# Tuning a nanobody against acylphosphatase

The target, acylphosphatase: MSEEKRVKLVIFGIVQGVFYRTSAIKEAKMLTIVGWIKNRSDSSVECIAEGTRSNLEKFISWCKNGPPHAKVERIDVEWLEPTNEFTNFEIKYY

The starting nanobody, numbered sequentially along its chain: DVQLQASGGGSVQAGGSLRLSCVASQNLGSDWNLGWYRQVPGSQRERVALIAEYGTLYAGSVEGRFTISRDNAKNSIYLQMNNLKPEDSAVYYCRASLSRSYWGQGTQVTVSS

Structure prediction before any mutation:
């Protein structure tokens, strides 16, 4: 659990317009996760996250529920090699 | 703007230790993310360590050998580097980030076999 890992998430359901991304920033901060999160045009949410394996697993578990008004139907999880490029966890708006 | 001054680089034999220091021109609150990066010529900068409000991250290549720390009273960020290897040779940079990122100038670390 000591070395940094990377995950790509695509989160499907009622996940846009429900404060999903802003809630995810709070969770990422508490878990020392860096990367980004954005809305996709297909109404899903996409996230790249780097952190410890253990904390990424906790973050994915949080993502399965999301904030109170979200309804998460599916999360696609892809584990990747870290690039070690990120210092913060930010919302992308493009 | 925040200015960062990195120091503590030098030459050392493999298995040795070095301690890098980075002094900020102002206090950095606990909500700043602070890191050390390294770069060899021809490569992108790689973050080797991060200290944030609730934890630290380490690149797999340095885990167990490097320790990042901060001393808020001295506006300072440290990197203790133990059991150094030739592949740790690089220019090391400190970075401080809140809404914007600020970089220190590099300090050279050279590890001889």
């Amino acid at each position: 659990m000591s070395e940094e890992k990377r995950v790509k998430l695509v989160i499907f359901g009622i996940v846009q317009g429900v404060f999903y991304r802003t809630s995810a920033i709070k969770e990422a901060k508490m878990l020392t996760i860096v990367g980004w999160i954005k809305n996709r045009s297909d109404s899903s949410v996409e996230c790249i996250a780097e952190g410890t394996r253990s904390n990424l697993e906790k973050f994915i578990s949080w993502c399965k529920n999301g904030p109170p008004h979200a309804k998460v139907e599916r999360i696609d999880v892809e584990w990747l090699e870290p690039t070690n490029e990120f210092t913060n966890f930010e919302i992308k708006y493009y | 703007d925040v200015q960062l001054q990195a120091s503590g680089g030098g030459s050392v034999q493999a298995g040795g230790s070095l301690r890098l220091s980075c002094v900020a021109s102002q206090n950095l609150g606990s909500d700043w993310n602070l890191g050390w990066y390294r770069q060899v010529p021809g490569s992108q900068r790689e973050r080797v360590a991060l200290i944030a409000e609730y934890g630290t991250l380490y690149a797999g290549s340095v885990e167990g050998r490097f320790t990042i720390s901060r001393d808020n009273a001295k506006n300072s960020i440290y990197l203790q580097m133990n059991n150094l290897k030739p592949e740790d040779s690089a220019v090391y940079y400190c970075r401080a980030s809140l809404s914007r990122s600020y970089w220190g100038q590099g300090t050279q670390v050279t590890v001889s076999s």

All structures here, and every gain, loss or neutral effect, are computational estimates rather than measurements.

## Step 1: N33T and L57H

In the starting nanobody, the first reference, N33 in CDR1 hydrogen-bonded to target N88 and the backbone of target T87. L57 in CDR2 rested against target T32 and G51. Compared with the reference, the binder carrying N33T and L57H showed a large loss of predicted affinity. No reliable complex emerged, and the two effects could not be separated.

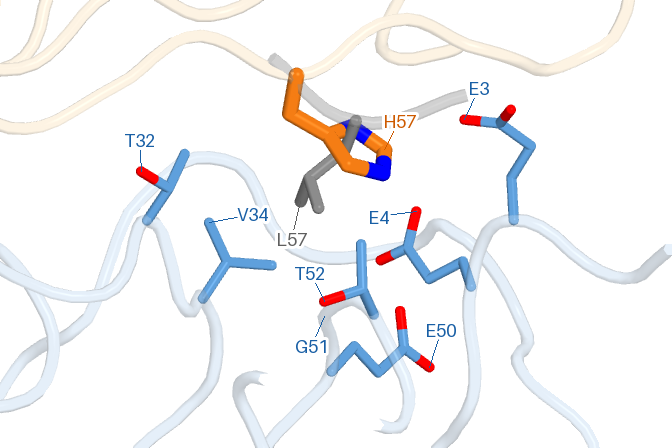
L57H near target T32, E50 and G51, with the old side chain gray, the new one orange and target residues blue. The close-ups each come from a single predicted structure, whose polar contacts are dashed; the description keeps to bonds found in a majority of the models.

## Step 2: L50N, G55R and L57N

Within CDR2, L50 grazed target V34 and T87, the G55 backbone hydrogen-bonded to target T32, and L57 lay against target T32 and G51. The predicted consequence of L50N, G55R and L57N was much weaker binding, with no dependable pose. Losing two hydrophobic side chains could have been responsible, as could replacing a flexible glycine with bulky arginine.

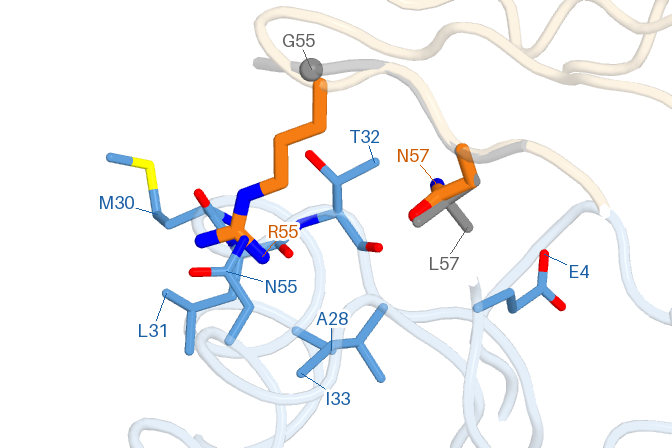
L57N and G55R, overlaid on the reference pose, near target E4, M30 and T32.

## Step 3: N33D

N33D replaced the binder amide that bonded to target T87 and N88 with a similarly sized carboxylate. The prediction placed it far below the reference, and left its binding mode uncertain. Aspartate's charged side chain cannot donate a hydrogen bond, so it probably could not keep the link to the target backbone.

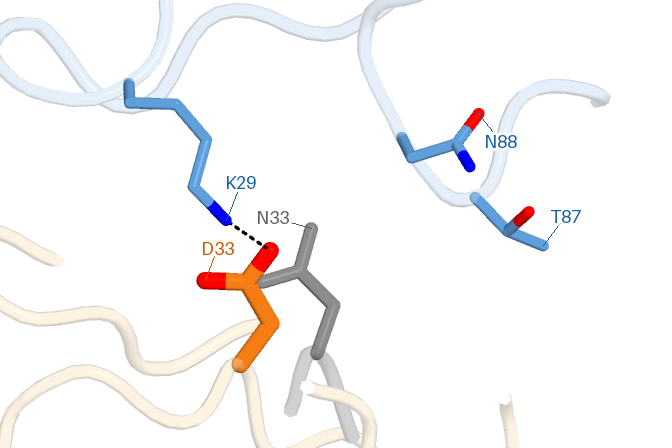
N33D beside target K29, T87 and N88.

## Step 4: D31W, E53D and Y58W

D31 in CDR1 only brushed target K29, while E53 in CDR2 formed a salt bridge with it. Binder Y58 paired with target E4, backbone to backbone. The computed effect of D31W, E53D and Y58W on binding was strongly negative. Without a trustworthy structure, the two bulky tryptophans and the shortened acid all remained suspects.

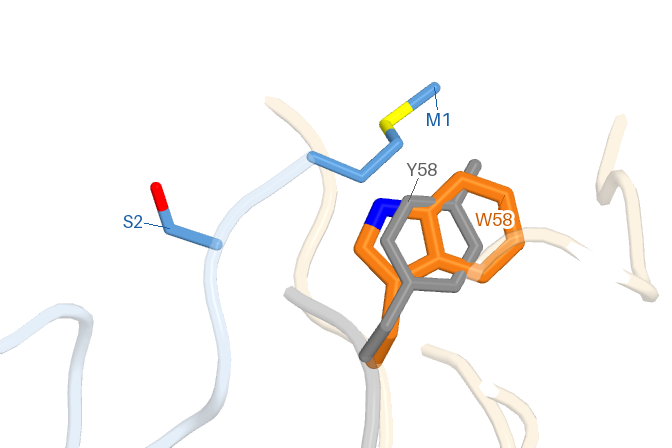
Y58W near target M1 and S2.

## Step 5: L50M and Y58H

Binder L50 sat just within reach of target V34 and T87, and binder Y58 shared a backbone hydrogen bond with target E4. In the variant with L50M and Y58H, the modelled interaction was weakened.

M50 settled against target V34, but H58 lost the backbone bond. Binder Y37 and S97 also lost their hydrogen bonds to target T87 and N88, respectively. These losses may have outweighed the added packing.

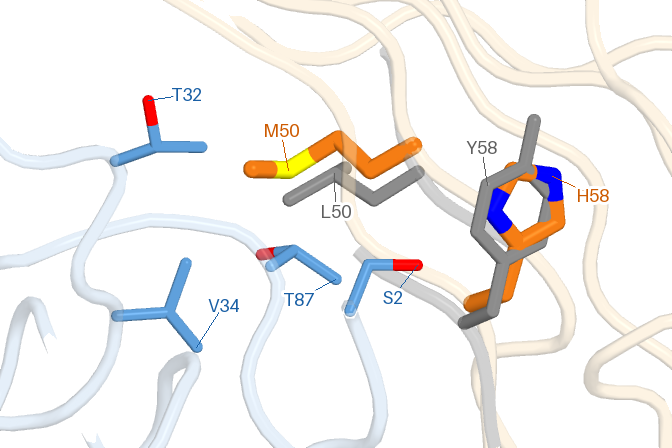
Y58H and L50M with target S2, T32, V34 and T87.

## Step 6: E53D, Y54W and R95I

Binder E53 paired its charge with target K29, and its neighbour Y54 leaned on target K29 and M30. R95 in CDR3 packed against target T87 and hydrogen-bonded to it. Together, E53D, Y54W and R95I sharply reduced predicted affinity. The binder could not be placed reliably, and no single substitution could be blamed.

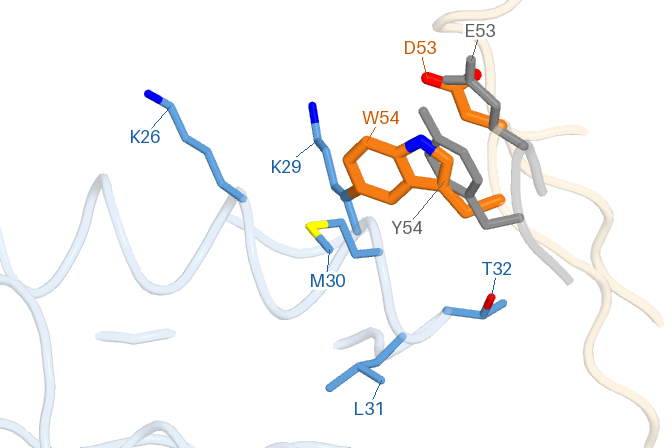
Y54W and E53D near target K29, M30 and T32.

## Step 7: L57P

L57P put proline in place of the CDR2 leucine that covered target T32 and G51. Relative to the reference, this binder showed a steep drop in expected affinity and had no convincing pose. Proline reaches less far and restricts the backbone, which may also have disturbed the bond between adjacent binder Y58 and target E4.

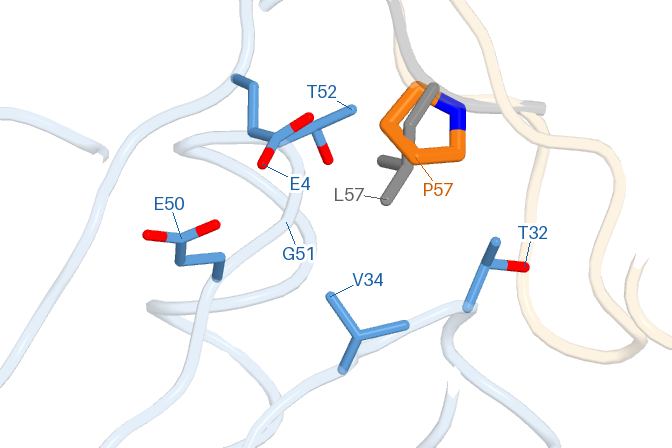
L57P, overlaid on the reference pose, near target E4, T32 and G51.

## Step 8: L57E

L57E introduced a negative charge where the same leucine met target T32 and G51. The computed consequence was greatly weakened binding. No credible complex was found, but repulsion is a plausible contributor: target E4 and E50 lay nearby, making this a poor setting for another acid.

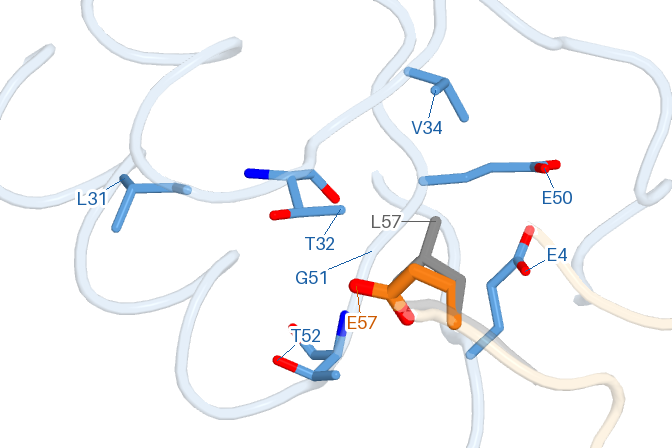
L57E, overlaid on the reference pose, among target E4, T32, E50 and G51.

## Step 9: Y54E

Y54E exchanged the CDR2 ring lying against target K29 and M30 for an acid. Modelling ranked it far below the reference, without settling on a pose. Although glutamate might attract the lysine, the ring's broad contact with the lysine and methionine was probably worth more.

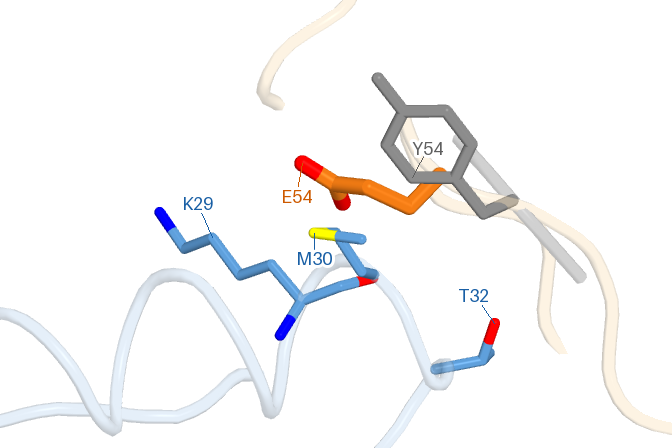
Y54E beside target K29, M30 and T32.

## Step 10: Y54E and L57V

Y54E again removed the binder's ring from target K29 and M30, while L57V shortened the side chain on target T32 and G51. The predicted effect was strongly negative, and the binding mode was unresolved. Since Y54E alone had already been very costly, this revealed little about valine.

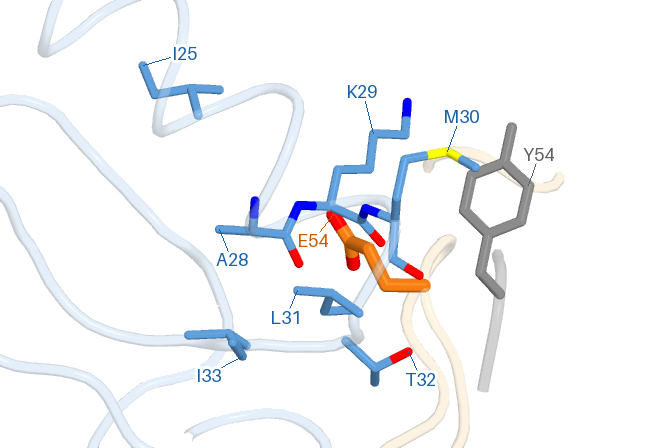
Y54E, overlaid on the reference pose, near target K29, M30 and T32.

## Step 11: R95Q

Binder R95 both packed against and hydrogen-bonded to target T87, and R95Q made it shorter and neutral. In this variant, the predicted interaction was strengthened, and it became the reference.

Q95 kept the packing but lost the hydrogen bond, and its neighbours rearranged. Framework Y37 traded its bond to target T87 for packing there and a bond to the backbone of target F86. Binder S97 gave up its packing on target T87 and its bond to target N88, and bonded to the T87 backbone. The smaller side chain may have let this target loop sit more comfortably.

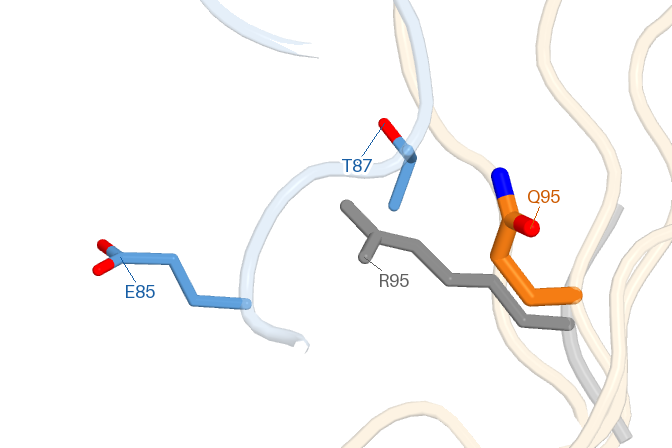
R95Q near target E85 and T87.

## Step 12: L50F

In the new reference, binder L50 only skimmed target T32, V34 and T87. The L50F substitution reduced predicted affinity and was not kept. The ring pressed against all three target residues and no other contacts were lost, so the contacts did not explain the decline.

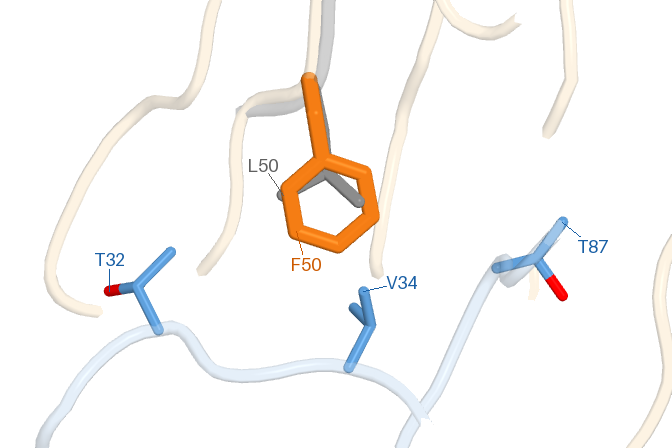
L50F facing target T32, V34 and T87.

## Step 13: D31Q, S97V and L98F

Binder D31 lightly touched target K29. In CDR3, S97 bonded to the backbone of target T87, and L98 grazed target N88. Compared with the reference, the binder carrying D31Q, S97V and L98F gained predicted affinity, and all three were carried forward.

V97 packed against target T87 and N88, while Q31 and F98 stayed peripheral. Binder R47 and L50 gained packing on target F86 and T87, respectively. Binder Y37 returned to its original bond with target T87, and binder L57 lost a contact with target E4. Valine's nonpolar contact is a tempting explanation, but it was not tested alone.

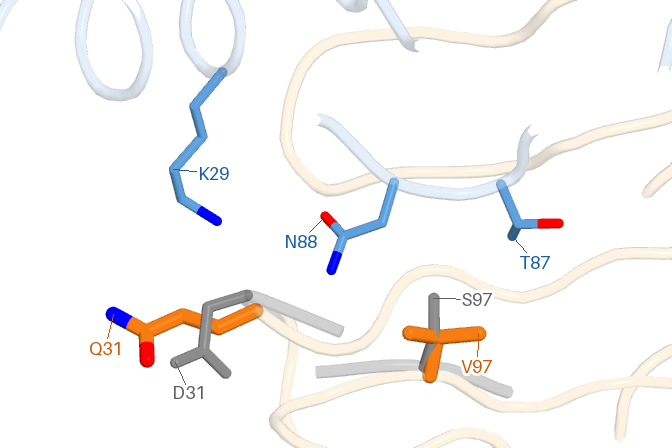
S97V and D31Q with target K29, T87 and N88.

## Step 14: A52I and L57F

A52I and L57F enlarged two CDR2 residues: A52, which scarcely reached target T32, and L57, which rested on target T32 and G51. The expected consequence was far weaker binding. No reliable pose was available, though crowding around target T32 by either side chain would fit the result.

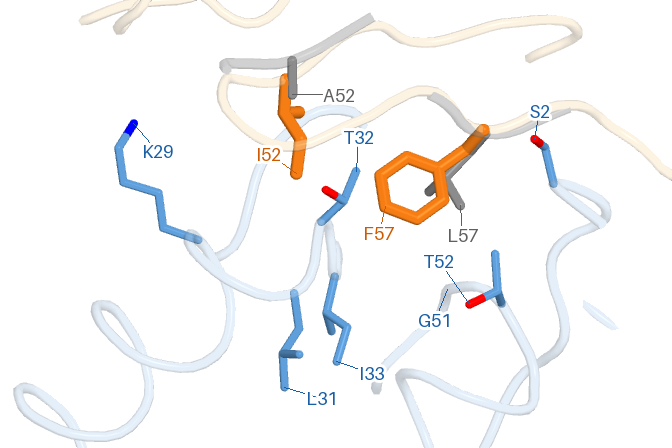
L57F and A52I, overlaid on the reference pose, near target K29, T32 and G51.

## Step 15: G55A and Y58D

Binder G55 bonded through its backbone to target T32. Binder Y58 now paired with the backbones of target S2 and E4, and also leaned on S2. The prediction put G55A with Y58D far below the reference, with no clear pose. Alanine may have strained the CDR2 turn, or aspartate may have been repelled by target E3 and E4.

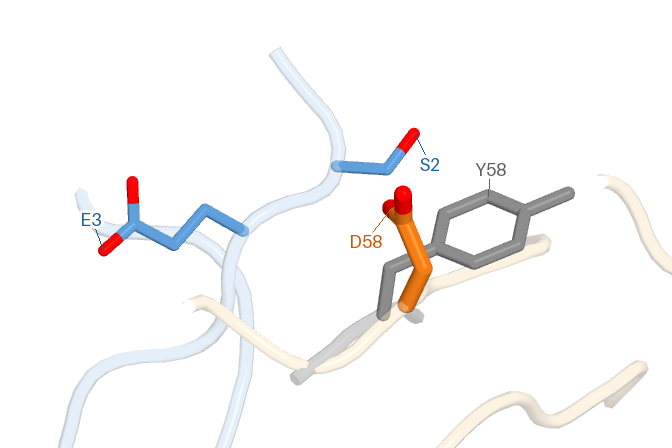
Y58D, overlaid on the reference pose, beside target S2 and E3.

## Step 16: N33Q, L50H and G55L

Binder N33 bonded to the backbone of target T87, binder L50 packed against that threonine, and binder G55 bonded to target T32. The modelled effect of N33Q, L50H and G55L was severely negative. The complex was too uncertain to interpret, although a longer amide or the loss of glycine could have misaligned those hydrogen bonds.

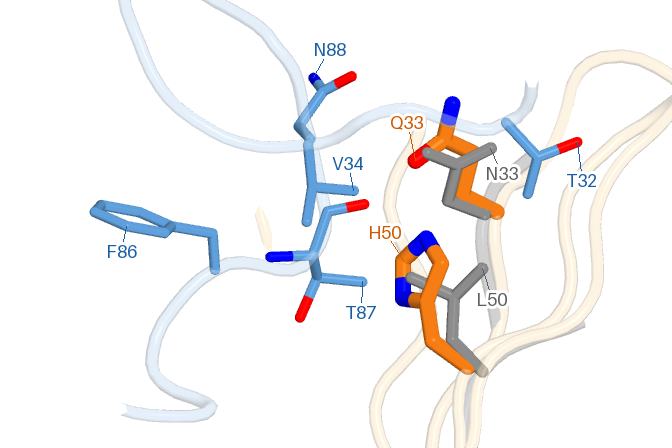
N33Q and L50H, overlaid on the reference pose, near target V34, T87 and N88.

## Step 17: Q31W, N33E and Y54Q

On the binder, Q31 brushed target K29, N33 held the backbone of target T87, and Y54 covered target K29 and M30. With Q31W, N33E and Y54Q, the predicted interaction was greatly weakened, and no dependable structure emerged. The result echoed steps 3 and 9, where an acid at position 33 or removal of the ring at 54 was damaging alone.

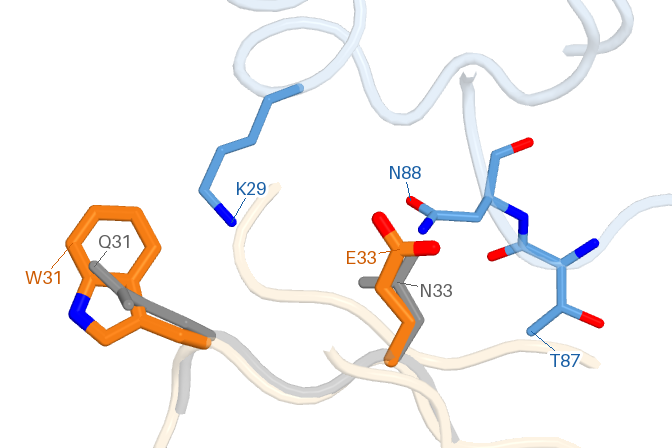
N33E and Q31W, overlaid on the reference pose, near target K29, T87 and N88.

## Step 18: F98L

F98L restored the original leucine at a CDR3 position in only glancing contact with target N88. The substitution was roughly neutral for predicted affinity, so the reference kept F98.

L98 remained just as peripheral, and binder T56 gained a backbone hydrogen bond to target S2. This suggested that the gain in step 13 came mainly from S97V, D31Q or both.

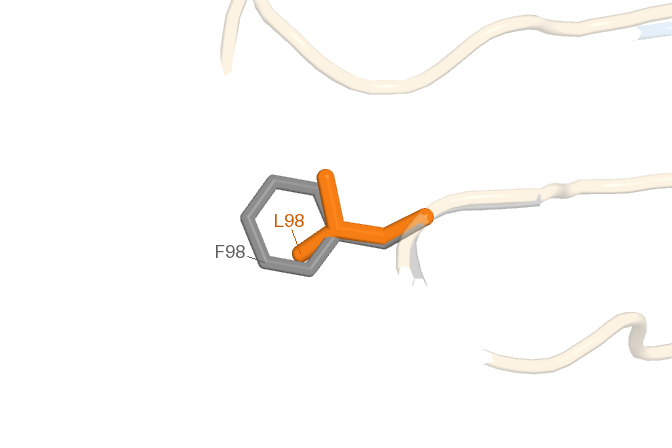
F98L, with no target residue close enough to be drawn.

## Step 19: L28I and L50F

L28 in CDR1 had no consistent contact with the target, while binder L50 now rested against target T87. Compared with the reference, the binder carrying L28I and L50F showed a gain in predicted affinity, and both were kept.

F50 packed against target V34 and T87, and binder L57 regained contact with target E4. Binder Y37 lost its bond to target T87, and binder R47 lost its salt bridge to target E50 and its backbone bond to target N84. L50F alone had lowered the prediction in step 12, so the difference could reflect L28I, the substitutions from step 13, or both. The contacts did not settle which.

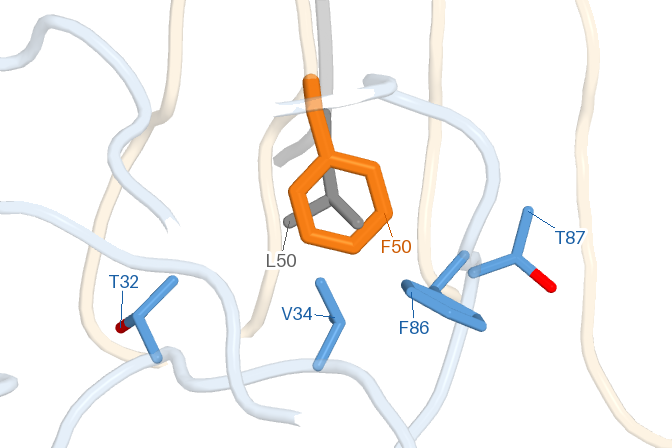
L50F among target T32, V34, F86 and T87.

## The final design and what the target wants

The best design came from step 19 and carried L28I, D31Q, L50F, R95Q, S97V and L98F. It had a confidently modelled interface and was predicted to bind far better than the start.

Its sequence: DVQLQASGGGSVQAGGSLRLSCVASQNIGSQWNLGWYRQVPGSQRERVAFIAEYGTLYAGSVEGRFTISRDNAKNSIYLQMNNLKPEDSAVYYCQAVFSRSYWGQGTQVTVSS

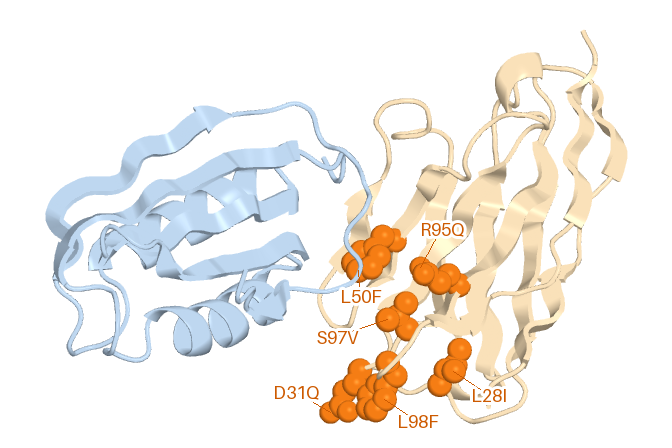
The final complex, with the target pale blue, the binder pale orange and side chains that differ from the start as orange spheres.

The predictions favor a largely conserved CDR2: an aromatic Y54 against target K29 and M30, glycine at 55 bonding to target T32, leucine at 57 against target E4 and G51, and Y58 pairing with the backbone of target S2 and E4. The evidence for G55 and Y58 is weaker, since neither was changed alone. Framework R47, which was never varied, supplies a positive partner for target E4.

Around target T87, the predictions favor uncharged binder side chains: asparagine at 33 to bond to the backbone, glutamine over arginine at 95, and probably valine at 97. Phenylalanine at 50 can span target V34 and T87, but its value appears to depend on the surrounding sequence. Binder position 98 accepts leucine or phenylalanine.

They disfavor acids at binder positions 33, 54 and 57, proline at 57, and possibly extra bulk at 52, 55 and 57, where CDR2 approaches target T32.